# A minibinder against an F5/8 type C domain-containing protein

The surface covered by this binder was a patch of loops and short helices on an F5/8 type C domain-containing protein from an uncultured Gammaproteobacteria bacterium. It combined tryptophan and tyrosine rings with cysteines, arginines and other polar side chains. The binder, 64 residues long, faced it mainly with its first and second helices.

Target sequence: MPINKTTNAPTDKGYTKIYSNAYAFSAVKPDGSIRTWGDPSYGGIYTSGYNLALGKPATQSSNSNETDYHASQAVNGNTDGVWYNNSITHTQYEQGAWWQVDLGSKKNISQILIYNRTDCCANRLSNYQVSISDKADFSTHAYQQDFHVAPNPKKTITLDAPGKQGRYVRIQLLDENYLSLAEVQVVGIDL

Starting binder: DLDAELRKLLKFAKEEMRKAAAKGNTARFQQVANGTLETFKEELGRASEAKKLAEDLREFVKAN

The predicted pose of the binder on its target:
Amino acid sequence: MPINKTTNAPTDKGYTKIYSNAYAFSAVKPDGSIRTWGDPSYGGIYTSGYNLALGKPATQSSNSNETDYHASQAVNGNTDGVWYNNSITHTQYEQGAWWQVDLGSKKNISQILIYNRTDCCANRLSNYQVSISDKADFSTHAYQQDFHVAPNPKKTITLDAPGKQGRYVRIQLLDENYLSLAEVQVVGIDL
Amino acid sequence: DLDAELRKLLKFAKEEMRKAAAKGNTARFQQVANGTLETFKEELGRASEAKKLAEDLREFVKAN
Repeated sequence: MPINKTTNAPTDKGYTKIYSNAYAFSAVKPDGSIRTWGDPSYGGIYTSGYNLALGKPATQSSNSNETDYHASQAVNGNTDGVWYNNSITHTQYEQGAWWQVDLGSKKNISQILIYNRTDCCANRLSNYQVSISDKADFSTHAYQQDFHVAPNPKKTITLDAPGKQGRYVRIQLLDENYLSLAEVQVVGIDL
Repeated sequence: DLDAELRKLLKFAKEEMRKAAAKGNTARFQQVANGTLETFKEELGRASEAKKLAEDLREFVKAN
């Protein structure tokens, strides 16, 4: 059976319009947020929601200097990946450099979008792991996946319906390098 | 090809620095110069042209 249009239908209220095709539904709230469900291969894997990470506390394994390129630069809403435009993060050169965000509480996550540096050096982010956890130290995880292709300029990770639940999202290099991120967006809904 | 990426970076950095100089925006000029130079320094020993490109940038800054 190639589709189930009712899989992961939203249980919350406030949707003003519902759209469908043979495989998937989309619903829209008055604030413009969109939720999709149905067959994950045909648009049913996008759950409507918002960027849960915007403005949230972020940390990273090291800072390249005291004044610039802090972890918060990846959650400020500015996806500009040109380093001298000063909206990217930057660690020191180290094995297993990481960046993470605290979403504040456990969320249902449907996508993670990673915007890379664009002025040069994209391949510094070519061997990395993305994890979702309820623990700030990532001693356990609800999701963990390795990636071996640098985002150019962005990587969209779409999680299988109904999504993955967690409070923290981490990006961690699997090699020795600098870690730089222009923006990380975590799309999902409150629980 | 990391050397090609650094050559491209230098080209676009020079364009931005020329624009800043034309507007008298010294802070922007120096911001672009410093960030670009820092990238070349980070790639010393990993990109064969990094030293040459850094020197090219320094000469450009001196001339402008």

All structures and outcomes below came from computation, and none was measured by experiment. Each step mutated the best design so far, the running best, and was compared with it.

## Step 1: Phe12Asp/Glu38Gln

Binder Phe12, in helix 1, only grazed target Tyr84, and binder Glu38, in helix 2, only grazed target Trp83. In the Phe12Asp/Glu38Gln variant, predicted recognition of the target was improved, and it became the running best. Both new side chains remained in marginal contact, while binder Glu16 lost its packing against Tyr84. These contacts did not explain the gain, and neither mutation could be credited alone.

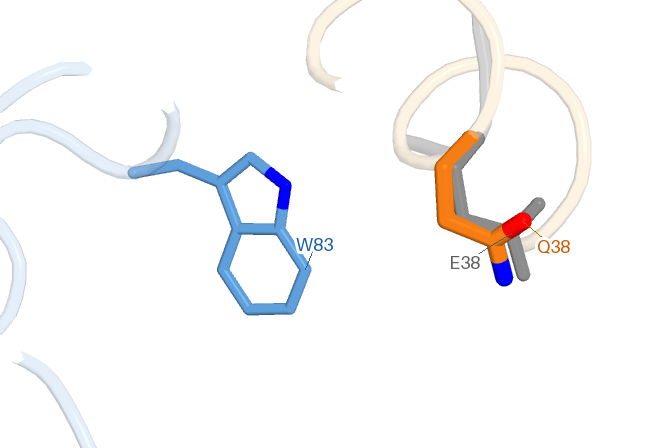
Glu38Gln beside target Trp83, with the old side chain in gray, the new one in orange and target residues in blue. The close-ups each come from a single predicted structure, whose polar contacts are dashed; the discussion ignores those that don't recur across predictions.

## Step 2: Val32Tyr

Binder Val32, in helix 2, rested against target Tyr84. Given Val32Tyr, modelled binding dropped sharply, and valine was retained. The new tyrosine still lay against Tyr84, but binder Arg28 no longer did. The space beside the target's ring probably suited a compact side chain, and a second ring may have crowded it.

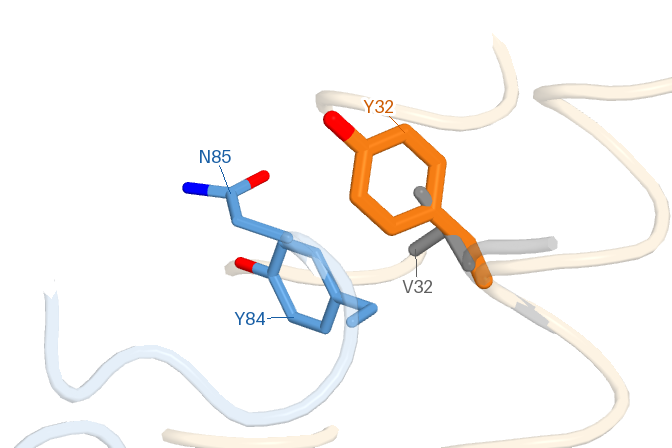
Val32Tyr with target Tyr84 and Asn85.

## Step 3: Glu5Asp

Binder Glu5, in helix 1, hydrogen-bonded to the backbone of target Cys121. Per the model, Glu5Asp probably left recognition intact, and the running best stood. Aspartate, shorter by a methylene, lost the bond and merely brushed target Cys120, while binder Glu16 regained its contact with target Tyr84. Either the bond was worth little or the regained contact offset its loss.

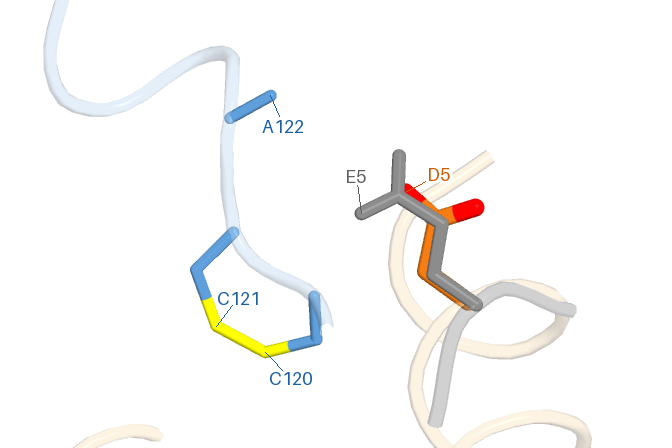
Glu5Asp with target Cys120, Cys121 and Ala122.

## Step 4: Gly35Met

Binder Gly35, in helix 2, made a backbone hydrogen bond to target Trp83. The Gly35Met variant was predicted to engage the target more strongly than the running best did, and replaced it.

Methionine kept the backbone bond and nestled against target Tyr69, Trp83, Tyr84 and Asn86. Binder Leu9 and Glu16 now also lay against Tyr84, and binder Arg28 exchanged its packing on that residue for a hydrogen bond to its backbone. The flexible, nonpolar side chain probably filled a space among the aromatic rings that glycine had left empty. Methionine also favors a helix more than glycine does, which may have helped.

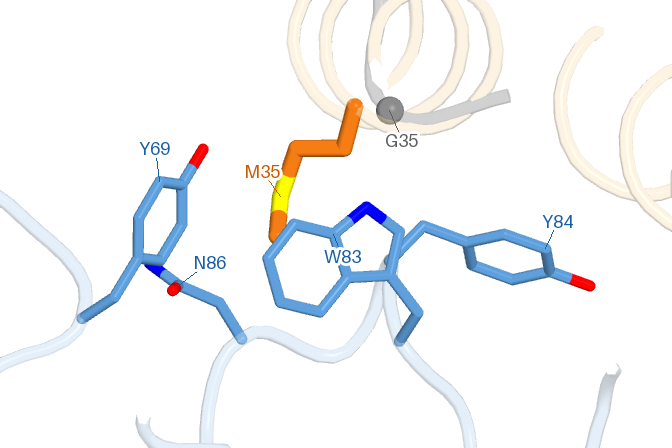
Gly35Met with target Tyr69, Trp83, Tyr84 and Asn86.

## Step 5: Ala21Lys/Ser48Gly

Binder Ala21, in helix 1, and Ser48, in a loop, had no lasting contact with the target. Variant Ala21Lys/Ser48Gly behaved in the model as the equal of the running best and was not adopted. Neither replacement engaged the target, so the added charge and flexibility apparently fell outside the interface.

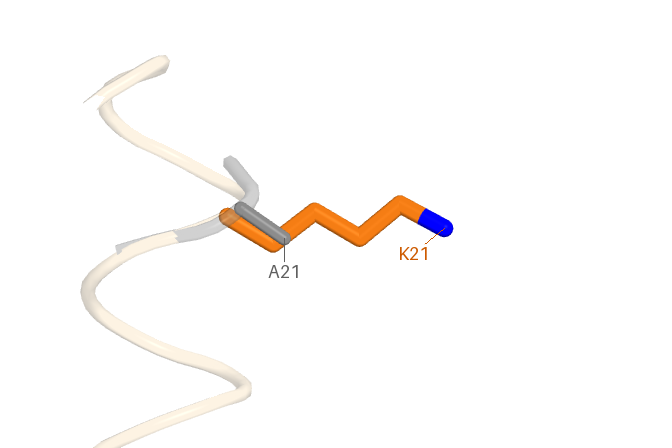
Ala21Lys, with no target residue near enough to draw.

## Step 6: Asp3Asn

Binder Asp3, near the start of helix 1, was clear of the target. In the Asp3Asn variant, computed recognition matched that of the running best, which was kept. Asparagine also found no partner, suggesting that the charge here mattered little.

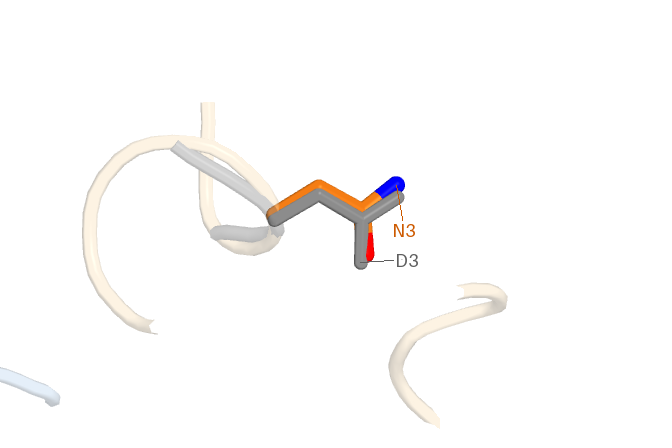
Asp3Asn, with no target residue in range.

## Step 7: Val32Ile/Glu43Pro

In binder helix 2, Val32 lay against target Tyr84 and Glu43 formed a salt bridge with target Arg124. With Val32Ile/Glu43Pro, predicted binding fell steeply, and the pair was discarded.

The variant could not be placed reliably on the target, so its contacts were unknown. Proline has neither a charge for the salt bridge nor an amide hydrogen for the helix, and isoleucine adds bulk where tyrosine had fared badly. Either mutation, or both, could have been responsible.

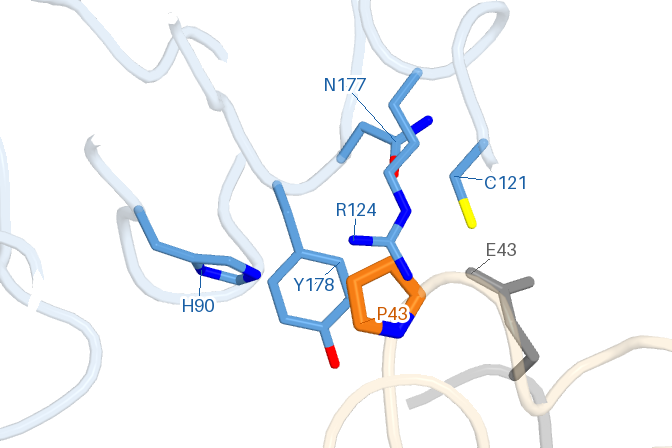
Glu43Pro, with the variant laid onto the earlier design's pose, beside target His90, Cys121, Arg124, Asn177 and Tyr178.

## Step 8: Lys11Ser/Ser48Gly

Neither binder Lys11, in helix 1, nor the loop residue Ser48 held on to the target. The model indicated that Lys11Ser/Ser48Gly probably preserved recognition, and the running best remained. The smaller replacements were likewise unengaged, so the trimming presumably removed nothing the interface used.

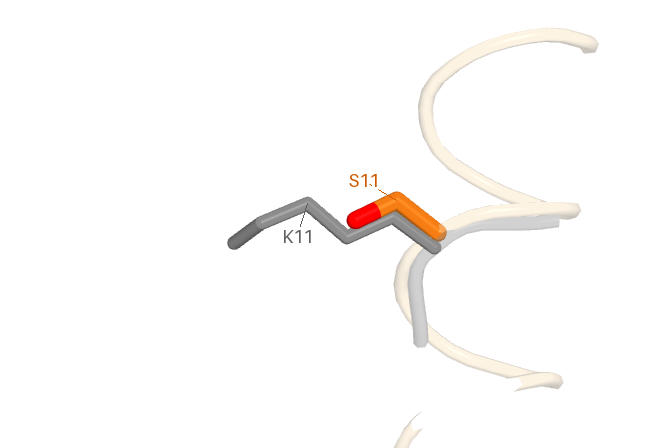
Lys11Ser, with no target residue close enough to show.

## Step 9: Asp3Asn/Glu49Asp

Binder Asp3, in helix 1, and Glu49, in helix 3, both lacked a steady target partner. The Asp3Asn/Glu49Asp variant was expected to engage the target about as strongly as the running best did, and was set aside. These conservative replacements formed no contacts, which probably accounted for the tie.

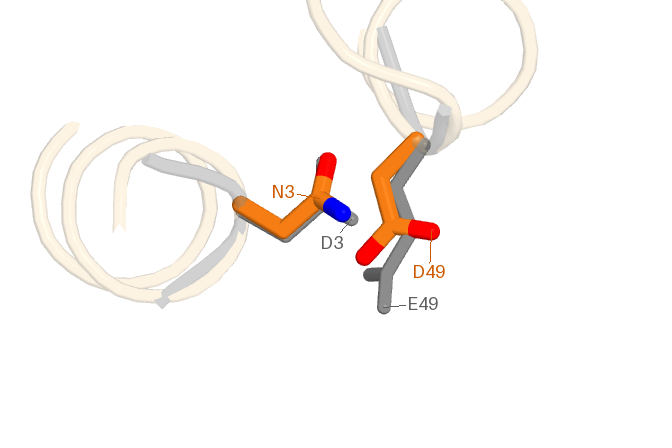
Asp3Asn and Glu49Asp, with no target residue nearby.

## Step 10: Leu44Glu

Binder Leu44, in the loop after helix 2, made no persistent contact with the target. Variant Leu44Glu was modelled as an equivalent binder, and leucine stayed. Although it followed the salt-bridging Glu43, the new glutamate gained no partner. An added charge evidently needed more than a neighbor at the interface to be useful.

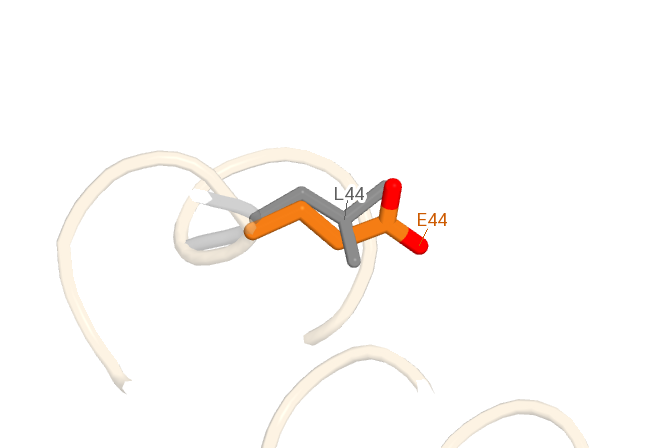
Leu44Glu, with no target residue within drawing distance.

## Step 11: Arg46Asn

Binder Arg46, in the same loop, hydrogen-bonded to target Asn177 but sat near the like charge of target Arg124. In the Arg46Asn variant, predicted recognition was about equal to that of the running best, so arginine was kept. The shorter, neutral asparagine gave up both interactions. Relief of the repulsion may have balanced the lost bond, or both may have been minor.

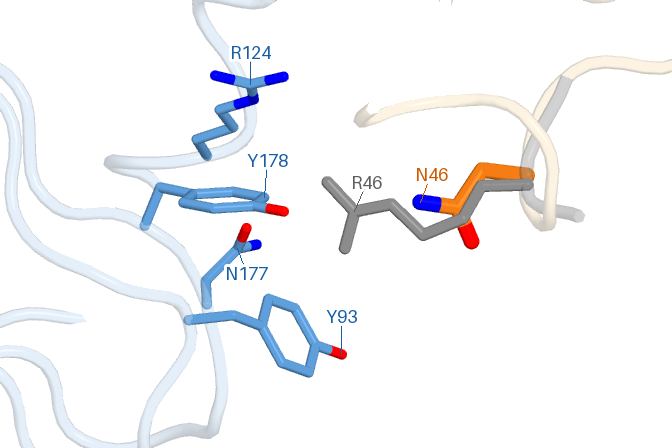
Arg46Asn with target Tyr93, Arg124, Asn177 and Tyr178.

## Step 12: Asp3Asn/Asn25Asp

Binder Asp3 and Asn25, the latter in the loop between helices 1 and 2, had no stable target contacts. Given Asp3Asn/Asn25Asp, computed binding stayed level, and the running best was unchanged. The pair in effect moved a negative charge between sites that both stayed out of contact.

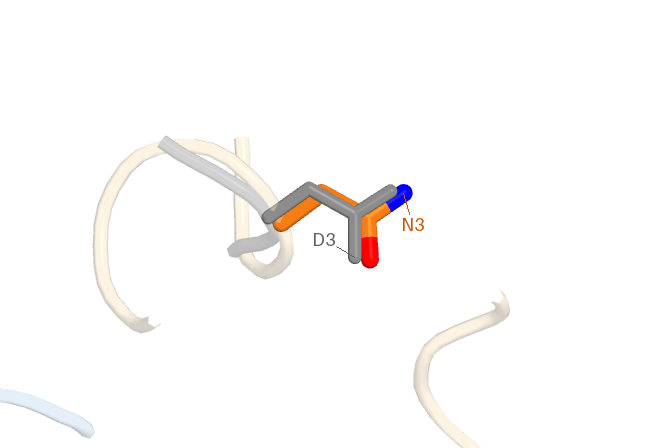
Asp3Asn, with no target residue close by.

## Step 13: Leu9Arg/Asp12Phe

In binder helix 1, Leu9 packed against target Tyr84 and Asp119, while Asp12 just skimmed Tyr84. Per the model, Leu9Arg/Asp12Phe probably impaired recognition severely, and it was not carried forward.

No trustworthy arrangement of the complex emerged. Phe12 had been accommodated in the starting design, which cast suspicion on Arg9: a long, charged side chain may have fitted poorly in leucine's place, even with Asp119 nearby. However, the starting design lacked Met35 and Gln38, and Leu9Arg was never tried alone.

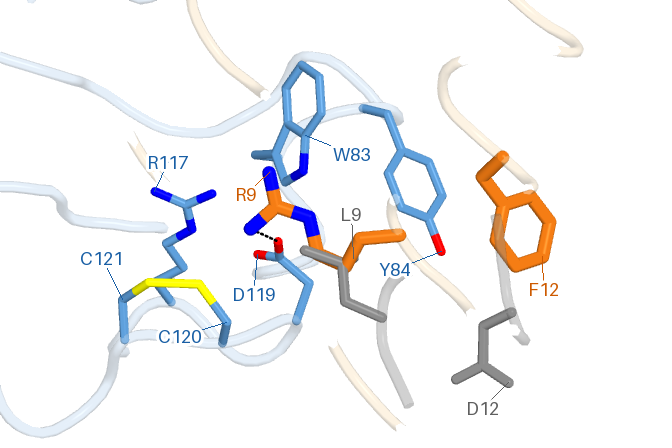
Leu9Arg and Asp12Phe with target Trp83, Tyr84, Arg117, Asp119, Cys120 and Cys121.

## Step 14: Glu49Asp

Binder Glu49, in helix 3, stood apart from the target. The Glu49Asp variant was predicted to hold the target as strongly as the running best did, and did not displace it. Aspartate kept the charge and made no contact, consistent with step 9.

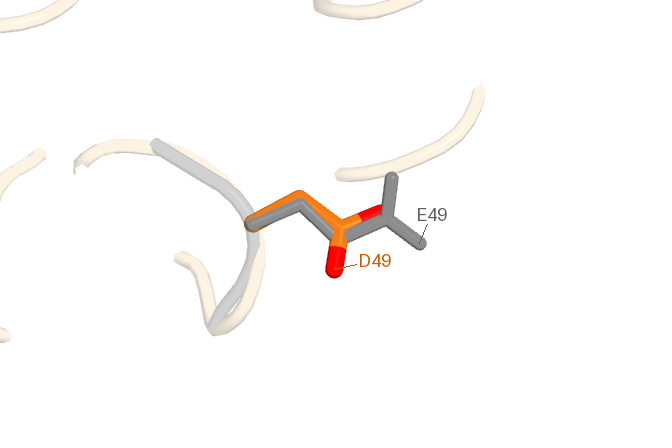
Glu49Asp, with no target residue in range.

## Step 15: Lys11Ser/Leu44Glu

Binder Lys11, in helix 1, and the loop residue Leu44 made no sustained contact with the target. Variant Lys11Ser/Leu44Glu behaved, by prediction, much like the running best and was not kept. Neither new residue engaged the target, so the more negative net charge seemed to make little difference.

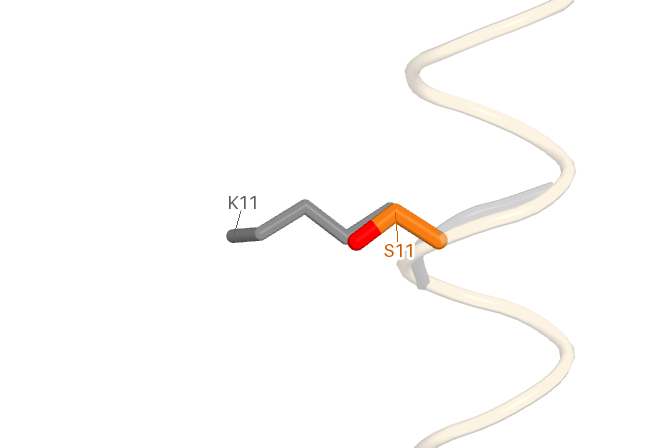
Lys11Ser, with no target residue near enough to draw.

## What the target wants from a binder

The best design overall was that of step 4, carrying Phe12Asp/Gly35Met/Glu38Gln. It was predicted to bind far better than the starting design, with a confidently modelled interface.

Final binder: DLDAELRKLLKDAKEEMRKAAAKGNTARFQQVANMTLQTFKEELGRASEAKKLAEDLREFVKAN

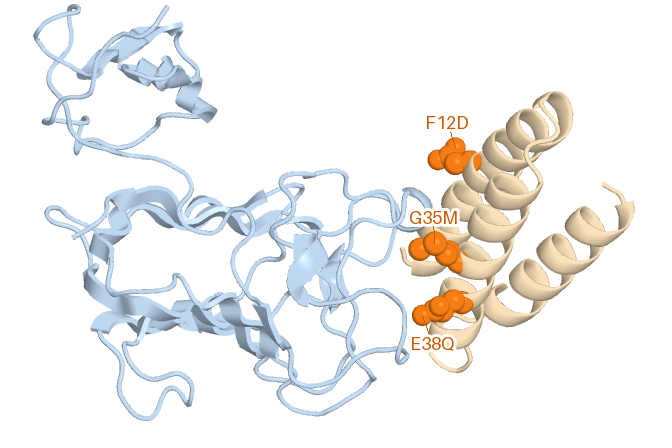
The whole final complex, with the target in pale blue, the binder in pale orange and side chains that differ from the start as orange spheres.

The predictions favored close packing around target Trp83 and Tyr84. This meant a flexible, nonpolar methionine at binder position 35, a compact valine at 32 and leucine at 9. Binder Ala13 and Glu16 also lay against Tyr84, and Arg28 and Gln31 hydrogen-bonded to its backbone. Asp12 and Gln38 were favored as a pair.

Further along helix 2, the favored design offered polar and acidic groups, although their individual worth was untested. Binder Gln38 hydrogen-bonded to target Ser64 and Tyr69, Thr39 to target Trp83 and Arg117, and Glu42 to target His90. Binder Glu42 and Glu43 both formed salt bridges with target Arg124.

The predictions argued against tyrosine at binder position 32 and against the pairs Val32Ile/Glu43Pro and Leu9Arg/Asp12Phe. They were largely indifferent to the mutations tried at the contacting positions 5 and 46, and to those away from the interface.